# Lab notebook: a small helical binder for the phosphocarrier protein HPr

The target was HPr from Eubacteriales, a small protein that relays phosphate during bacterial sugar uptake. The chosen site poses a mixed problem: greasy side chains lie beside polar and positively charged ones, so a binder must cover the former without stranding the latter. Binding effects here are computed from modelled structures, which are predictions too; nothing has been measured.

Target sequence: MISRTVTVNNNYGLHARPATFFIQKANSYKSSIWVDKDERRVNAKSLLGVLSLGIEKGMEITLIADGEDESVALDGLAALIETGFNE

Starting binder, 68 residues: SPAARAARREARRLFVLAQAAELAENPELSPRIRRRLRRLARDARRGDPGFDPNAGREFLIEVLEELQ

Backbone model:
Amino acid sequence: MISRTVTVNNNYGLHARPATFFIQKANSYKSSIWVDKDERRVNAKSLLGVLSLGIEKGMEITLIADGEDESVALDGLAALIETGFNE
Amino acid sequence: SPAARAARREARRLFVLAQAAELAENPELSPRIRRRLRRLARDARRGDPGFDPNAGREFLIEVLEELQ
Repeated sequence: MISRTVTVNNNYGLHARPATFFIQKANSYKSSIWVDKDERRVNAKSLLGVLSLGIEKGMEITLIADGEDESVALDGLAALIETGFNE
Repeated sequence: SPAARAARREARRLFVLAQAAELAENPELSPRIRRRLRRLARDARRGDPGFDPNAGREFLIEVLEELQ
């Protein structure tokens, strides 16, 4: 199990469209994955879960992954966030 | 590769199925939208060759935009 803190800098945060692509990518990994914000932890593979965190531009979140592909999973998800979901 | 593209399409179909089924139970959505989500989930579950997982994902995004 590993974790990595990232800042969400895209203009709309993890709203409907970026969140959908985020959780779709999370679902491509075998690891269990969570998003933690302000002591709330949700399943990164659930749209309603991720949207419930209200993640906006400038906020920090912690990605947590546990499984055989945990390193690849965090690298891929962090890269997606860092590229601003190609916005 | 053709096999990798098929696997990604299959994964997207299953993703649409899971998310449409979950959203269809959200009481904040109108009965009309919940009915469309249930239909989307049934179509994704059946997986006929004409099922378009990209169109399904776009509809999910539209629904989520209305919740926000």

The target's helices supply Ala16, Arg17, Thr20, Phe21, Ile23, Gln24, Asn27, Leu47, Leu48 and Leu51; its loops add His15, Lys45 and Ser46. The binder meets them with helices 1 and 3. This starting binder was the first reference, and each design below was compared with the best one so far.

## p.Phe15Leu/p.Gln19Val/p.Ile61Glu

Two swaps fell on binder helix 1. Phe15 packed on the target's Thr20, Ile23 and Gln24, while Gln19 packed on Ile23 and Leu47 and its side chain hydrogen-bonded to the backbone of Lys45 and Leu47. On helix 3, Ile61 packed on Arg17 and Thr20.

The design is predicted to bind much worse, so the reference stayed. The model gave no trustworthy placement, leaving the new contacts unknown. One likely factor is the charge that Glu61 brings to a spot where a greasy side chain had packed.

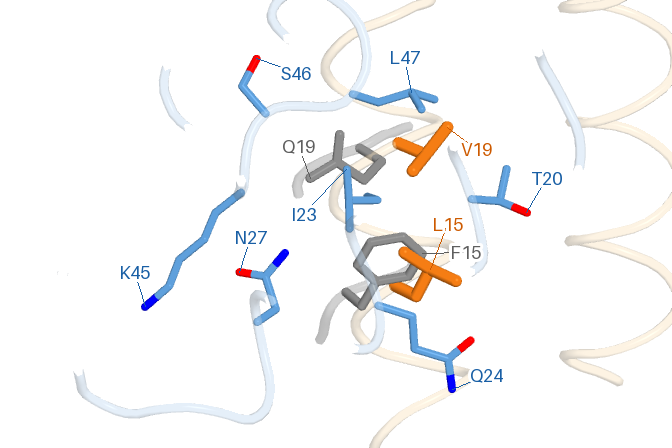
Close-up of p.Phe15Leu and p.Gln19Val, old side chains gray and new ones orange, near the target's Thr20, Ile23, Gln24 and Leu47 in blue. Each close-up shows one of several predicted models, with close polar atoms joined by dashes; the text follows the consensus of the predictions, so the two can differ.

## p.Phe15Leu/p.Glu22Phe/p.Glu65Met

Phe15 was again exchanged for leucine. Also on helix 1, Glu22 hydrogen-bonded to the target's Ser46; on helix 3, Glu65 only grazed Ala16.

This combination comes out far behind in the prediction and was dropped. Its pose was too uncertain to read contacts from. Leucine is smaller than phenylalanine and has no aromatic ring, which may have weakened the packing, though the other two swaps could share the blame.

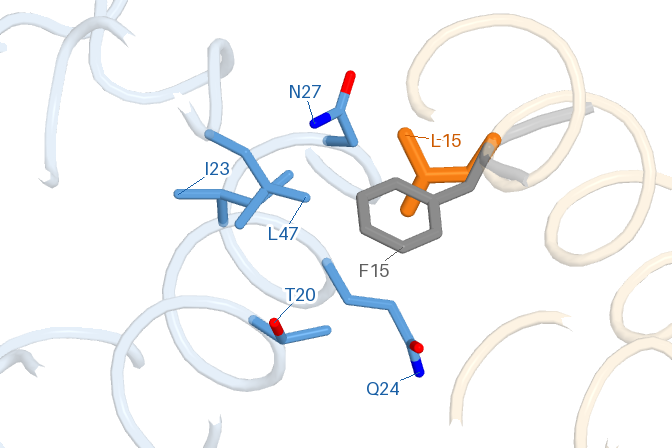
Close-up of p.Phe15Leu, laid onto the earlier design's pose, with the target's Thr20, Ile23 and Gln24.

## p.Arg12Leu/p.Glu58Asp/p.Ile61Gln

Arg12, on helix 1, made slight contact with the target's Gln24. On helix 3, Glu58 formed a salt bridge with Arg17, and Ile61 packed on Arg17 and Thr20.

The trio is computed to be strongly unfavorable, and the reference held. No reliable interface emerged. Aspartate keeps the negative charge but is shorter than glutamate, so it may reach Arg17 less well; the design cannot separate that from the other changes.

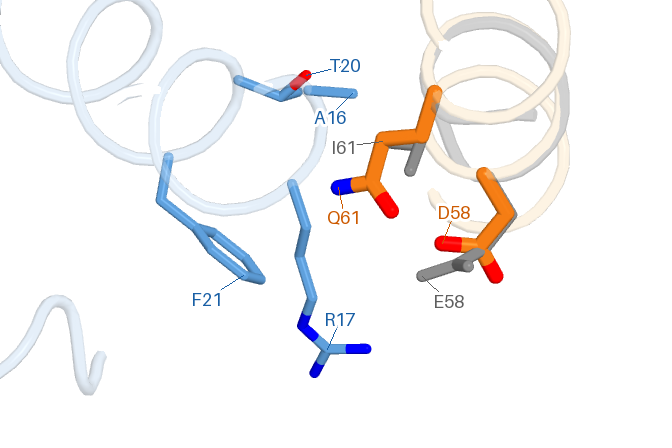
Close-up of p.Ile61Gln and p.Glu58Asp beside the target's Ala16, Arg17, Thr20 and Phe21.

## p.Gln19Glu/p.Leu29Phe/p.Arg57Phe

Gln19 had the packing and backbone hydrogen bonds described above. Leu29, in a binder loop, had no steady contact with the target. Arg57, on helix 3, packed on Thr20, Phe21 and Gln24 and hydrogen-bonded to Gln24.

The design comes out ahead in the prediction, and all three swaps were carried forward. Phe57 kept the packing on all three target residues but not the hydrogen bond, while Arg12 gained one to Gln24. Glu19 now made only slight contacts, Phe29 made no steady one, and Glu22 lost its bond to Ser46. An aromatic ring beside the target's Phe21 is a plausible source of the gain, but it was not tested alone.

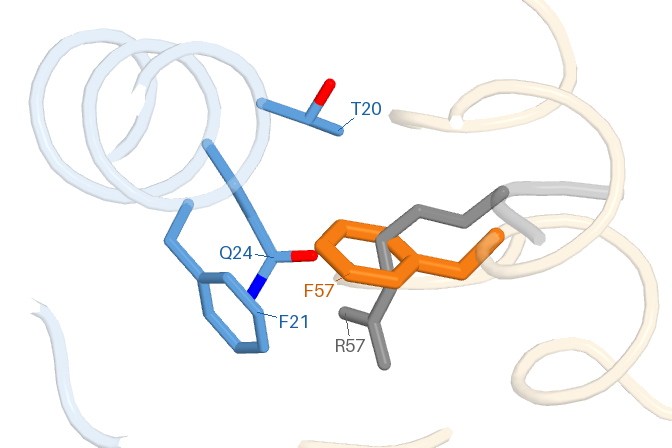
Close-up of p.Arg57Phe against the target's Thr20, Phe21 and Gln24.

## p.Phe59Leu/p.Leu60Phe/p.Leu64Val

All three positions lie on helix 3. Phe59 and Leu60 had no steady contact with the target, whereas Leu64 packed on Ala16, Leu47 and Leu51.

Together the swaps are expected to hurt badly, and none was kept. The new pose was not dependable. With two of the three positions away from the target, the contacts do not explain the result.

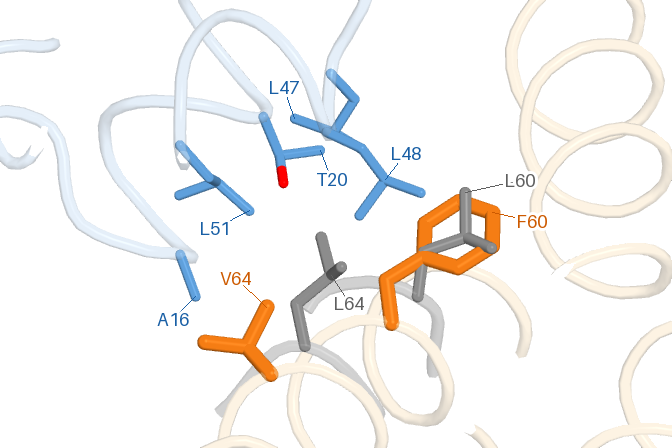
Close-up of p.Leu64Val and p.Leu60Phe, laid onto the earlier design's pose, near the target's Ala16, Leu47 and Leu51.

## p.Phe15Asp/p.Leu23Ile

Both swaps sat on helix 1. Phe15 packed on the target's Thr20, Ile23 and Gln24; Leu23 packed on Leu48.

The pair is predicted to bind far worse, leaving the reference unchanged. The model could not settle on an interface. Aspartate puts a small, charged group where a large aromatic one had packed, a probable handicap next to the target's Ile23.

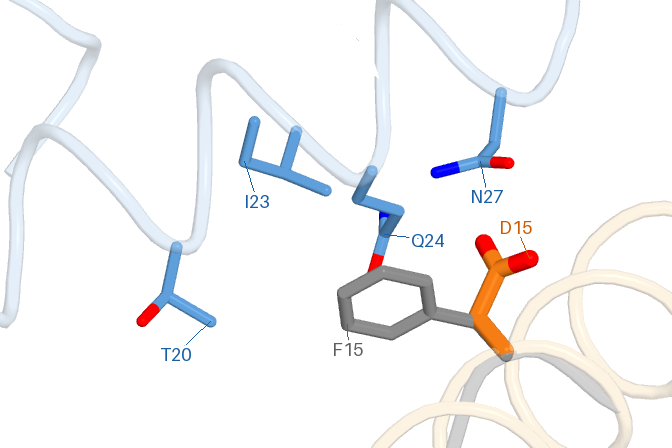
Close-up of p.Phe15Asp, laid onto the earlier design's pose, with the target's Thr20, Ile23, Gln24 and Asn27.

## p.Phe29Leu/p.Phe57Leu/p.Leu64Val

Phe29 still had no steady contact. Phe57 packed on the target's Thr20, Phe21 and Gln24, and Leu64 on Ala16, Leu47 and Leu51.

This design falls far behind in the prediction, so the two phenylalanines and Leu64 remained. Val64 held every contact of the old leucine, but Leu57 packed only on Thr20. The loss of the aromatic ring at position 57 is the likelier weakness, though Leu29 changed as well.

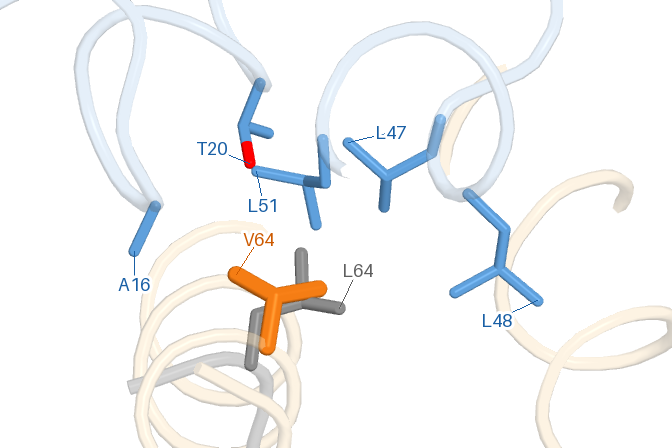
Close-up of p.Leu64Val with the target's Ala16, Leu47, Leu48 and Leu51.

## p.Glu19Tyr/p.Leu23Met

In the reference, Glu19 lightly touched the target's Ile23, Asn27, Lys45 and Leu47, and Leu23 packed on Leu48.

The two swaps are computed to be highly unfavorable and were not retained. Tyr19 actually gained contacts, packing on Ile23 and Leu47 and hydrogen-bonding to Asn27. Met23, however, only skimmed Leu47 and Leu48, Arg12 lost its hydrogen bond to Gln24, and Phe57 no longer packed on Phe21 or Gln24. Those losses may outweigh what the tyrosine gained.

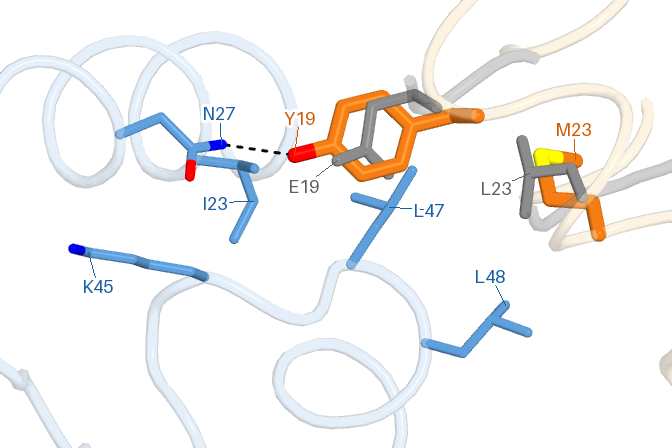
Close-up of p.Glu19Tyr and p.Leu23Met near the target's Ile23, Asn27, Leu47 and Leu48.

## p.Phe15Met/p.Leu23Ile/p.Glu65Ala

Phe15 and Leu23 kept their packing on the target, the first on Thr20, Ile23 and Gln24 and the second on Leu48. Glu65 made only a passing contact with Ala16.

The prediction puts the trio far behind the reference, which stood. No interface could be assigned with confidence. Methionine is greasy but not aromatic, so it may be a poor stand-in for Phe15; the companion swaps leave this open.

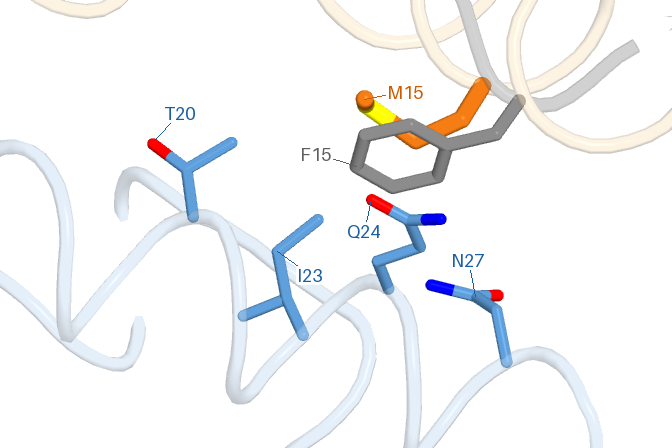
Close-up of p.Phe15Met with the target's Thr20, Ile23, Gln24 and Asn27.

## p.Phe29Leu/p.Phe57Lys/p.Leu64Val

This design repeated the swaps at 29 and 64 but placed lysine at 57, where Phe57 packed on the target's Thr20, Phe21 and Gln24. Phe29 had no steady contact, and Leu64 packed on Ala16, Leu47 and Leu51.

It is expected to hurt binding severely, and the reference was kept. The pose could not be trusted. Lysine replaces an aromatic ring with a flexible, charged chain, which probably suits the target's Phe21 less well.

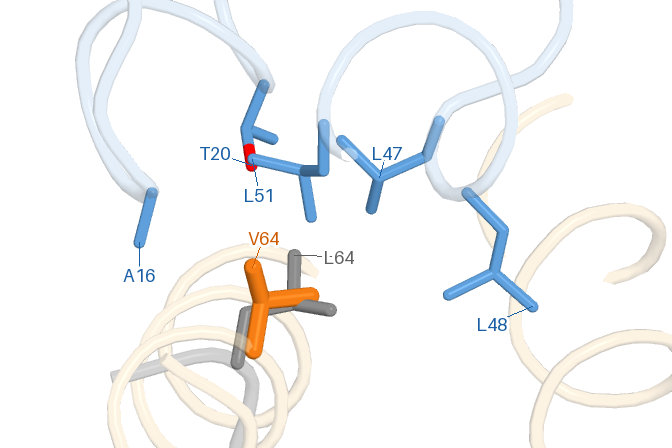
Close-up of p.Leu64Val near the target's Ala16, Leu47, Leu48 and Leu51.

## p.Ala6Glu/p.Leu17Ala/p.Leu64Val

Ala6 and Leu17, both on helix 1, had no steady contact with the target. Leu64 packed on Ala16, Leu47 and Leu51.

The design is predicted to bind better and became the new reference, with all three swaps included. Val64 preserved the leucine's contacts, while positions 6 and 17 stayed clear of the target. Elsewhere, Glu19 now packed on Ile23 and Ile61 on Ala16. The direct contacts do not show which swap brought the gain.

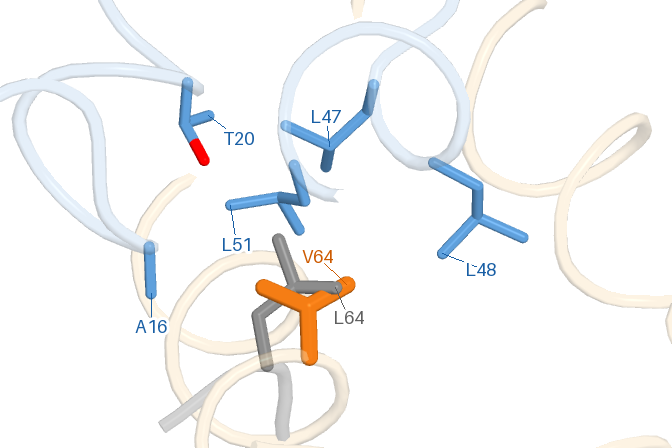
Close-up of p.Leu64Val with the target's Ala16, Leu47, Leu48 and Leu51.

## p.Phe15Leu/p.Phe57Leu/p.Glu65Leu

Phe15 now packed on the target's Asn27 as well as Thr20, Ile23 and Gln24. Phe57 packed on Thr20, Phe21 and Gln24, and Glu65 on Ala16.

Three leucines together come out well behind in the prediction, and the reference remained. The model offered no dependable contacts. Two aromatic rings were lost at once, a reasonable but unproven explanation.

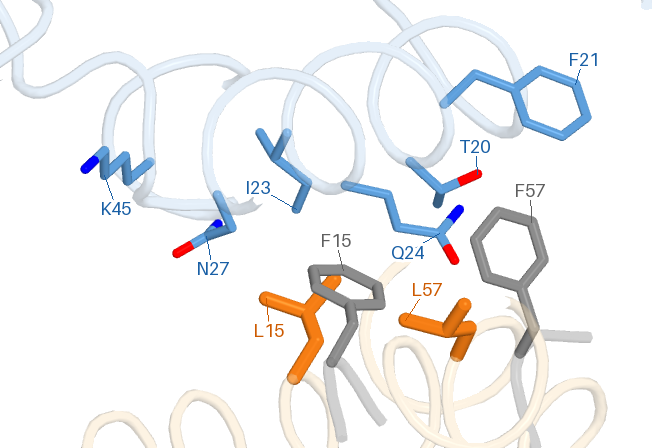
Close-up of p.Phe15Leu and p.Phe57Leu near the target's Thr20, Phe21, Ile23 and Gln24.

## p.Phe15Tyr/p.Glu58Ile

Phe15 packed on the target's Thr20, Ile23, Gln24 and Asn27, and Glu58 held its salt bridge with Arg17.

The pair is computed to be markedly unfavorable and went no further. Its placement was unclear. Isoleucine has no charge to pair with the target's Arg17, a likely cost, although the tyrosine's added hydroxyl may also have mattered.

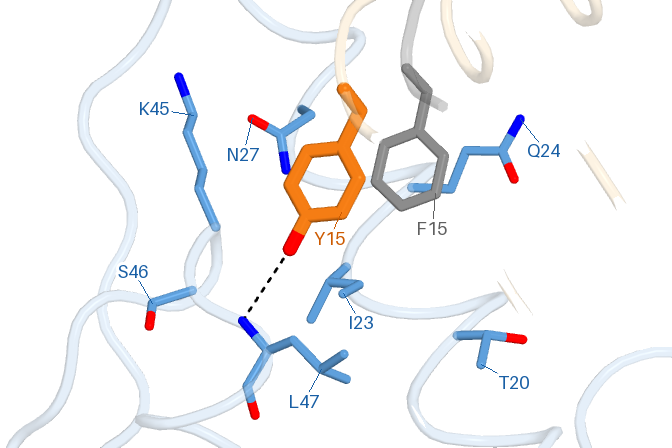
Close-up of p.Phe15Tyr with the target's Thr20, Ile23, Gln24 and Asn27.

## p.Phe15Ile/p.Phe57Leu/p.Glu58Arg

The same two aromatic residues were exchanged here, Phe15 with its four target neighbors and Phe57 with its three, along with Glu58, the partner of the target's Arg17.

This design is predicted to bind much worse, so nothing changed in the reference. No pose was reliable enough to describe. Arg58 would bring a positive charge toward the positive Arg17, so repulsion probably contributed.

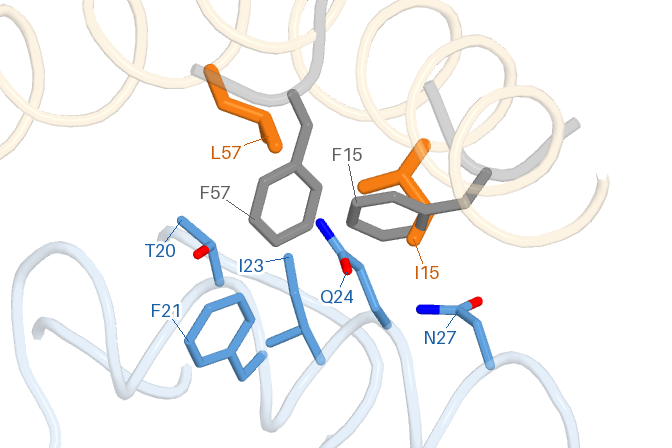
Close-up of p.Phe15Ile and p.Phe57Leu beside the target's Thr20, Phe21, Ile23 and Gln24.

## p.Glu10Arg/p.Glu19His/p.Glu22Lys

All three acids were on helix 1. Glu10 had no steady contact, Glu19 packed on the target's Ile23 and Leu47, and Glu22 brushed Ser46.

The prediction places this design far behind, and the acids stayed. His19 kept Ile23 but lost Leu47; Arg10 and Lys22 had no steady contact. The lost packing at 19 may have contributed, but it seems a small change for so large a drop.

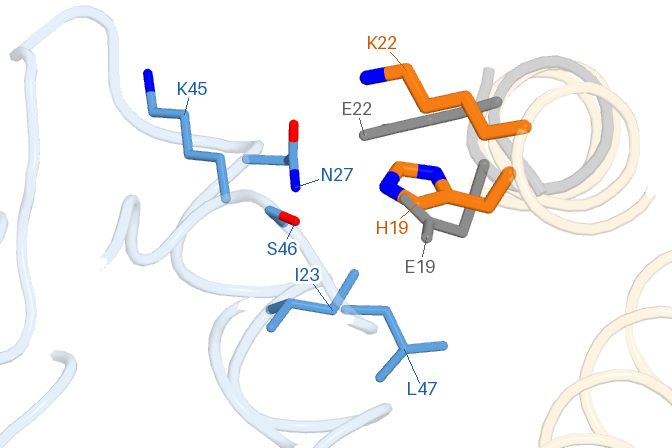
Close-up of p.Glu19His and p.Glu22Lys near the target's Ile23, Lys45, Ser46 and Leu47.

## p.Glu22Lys/p.Phe59Leu

Glu22 still brushed the target's Ser46, and Phe59, on helix 3, had no steady contact.

The pair is expected to help, and both swaps entered the reference. Lys22 only grazed Lys45 and Ser46, and Leu59 stayed off the target. Phe29 now packed on Leu48, but Asn26 lost its packing there, Ile61 lost Ala16 and Val64 lost Leu51. This mixed exchange does not explain the improvement.

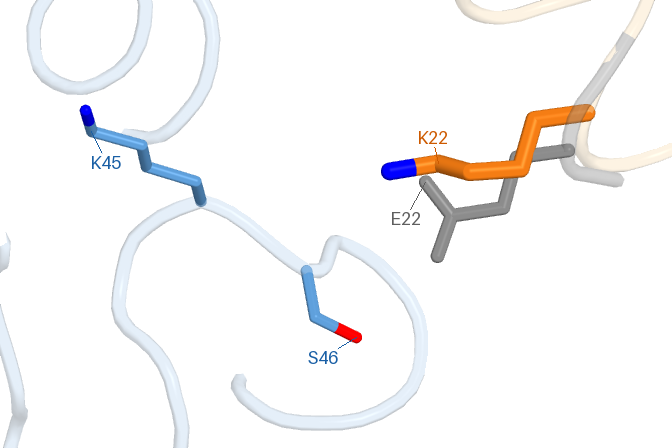
Close-up of p.Glu22Lys with the target's Lys45 and Ser46.

## The overall best design

That last design was the best overall, predicted to bind far better than the starting binder, with a confidently modelled interface.

Final binder sequence: SPAAREARREARRLFVAAEAAKLAENPEFSPRIRRRLRRLARDARRGDPGFDPNAGFELLIEVVEELQ

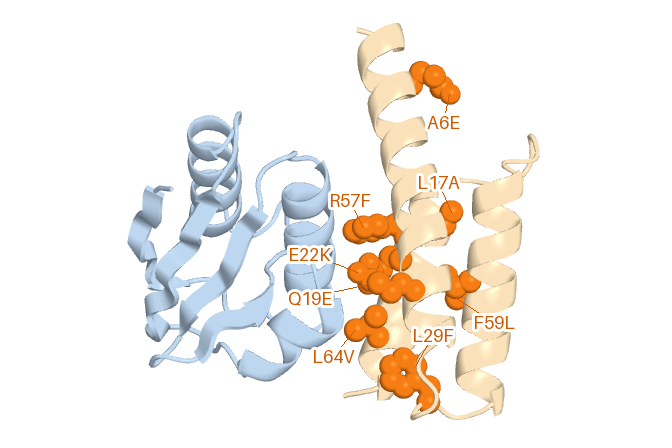
The whole final complex, target pale blue and binder pale orange, with side chains that differ from the start shown as orange spheres.

## What this target wants from a binder

The predictions favor phenylalanine at binder positions 15 and 57. Phe15 covers the target's Thr20, Ile23 and Gln24; every replacement tried there, whether greasy, charged or tyrosine, belonged to a much weaker design. Phe57 covers Thr20, Phe21 and Gln24, and leucine or lysine there fared no better. None of these swaps was tested alone, so the pattern is suggestive, not proof.

Glutamate at 58 is favored as the partner of the target's Arg17; shortening it, removing its charge or reversing that charge all coincided with large predicted losses. Greasy residues suit positions 23 and 61, where Leu23 meets Leu48 and Ile61 meets Arg17 and Thr20. Position 64 also wants a greasy residue, and valine serves against Ala16 and Leu47. Position 19 is less clear: glutamate sits in the best design, while valine, tyrosine and histidine appeared only in weaker ones.

The main things to avoid are charge at 15 or 61, loss of the ring at 57, and a positive charge at 58. Lysine at 22 appeared in both a weak design and the best one, so its effect seems to depend on its companions. Some gains came with swaps that never touched the target, a reminder that contacts alone do not account for every prediction.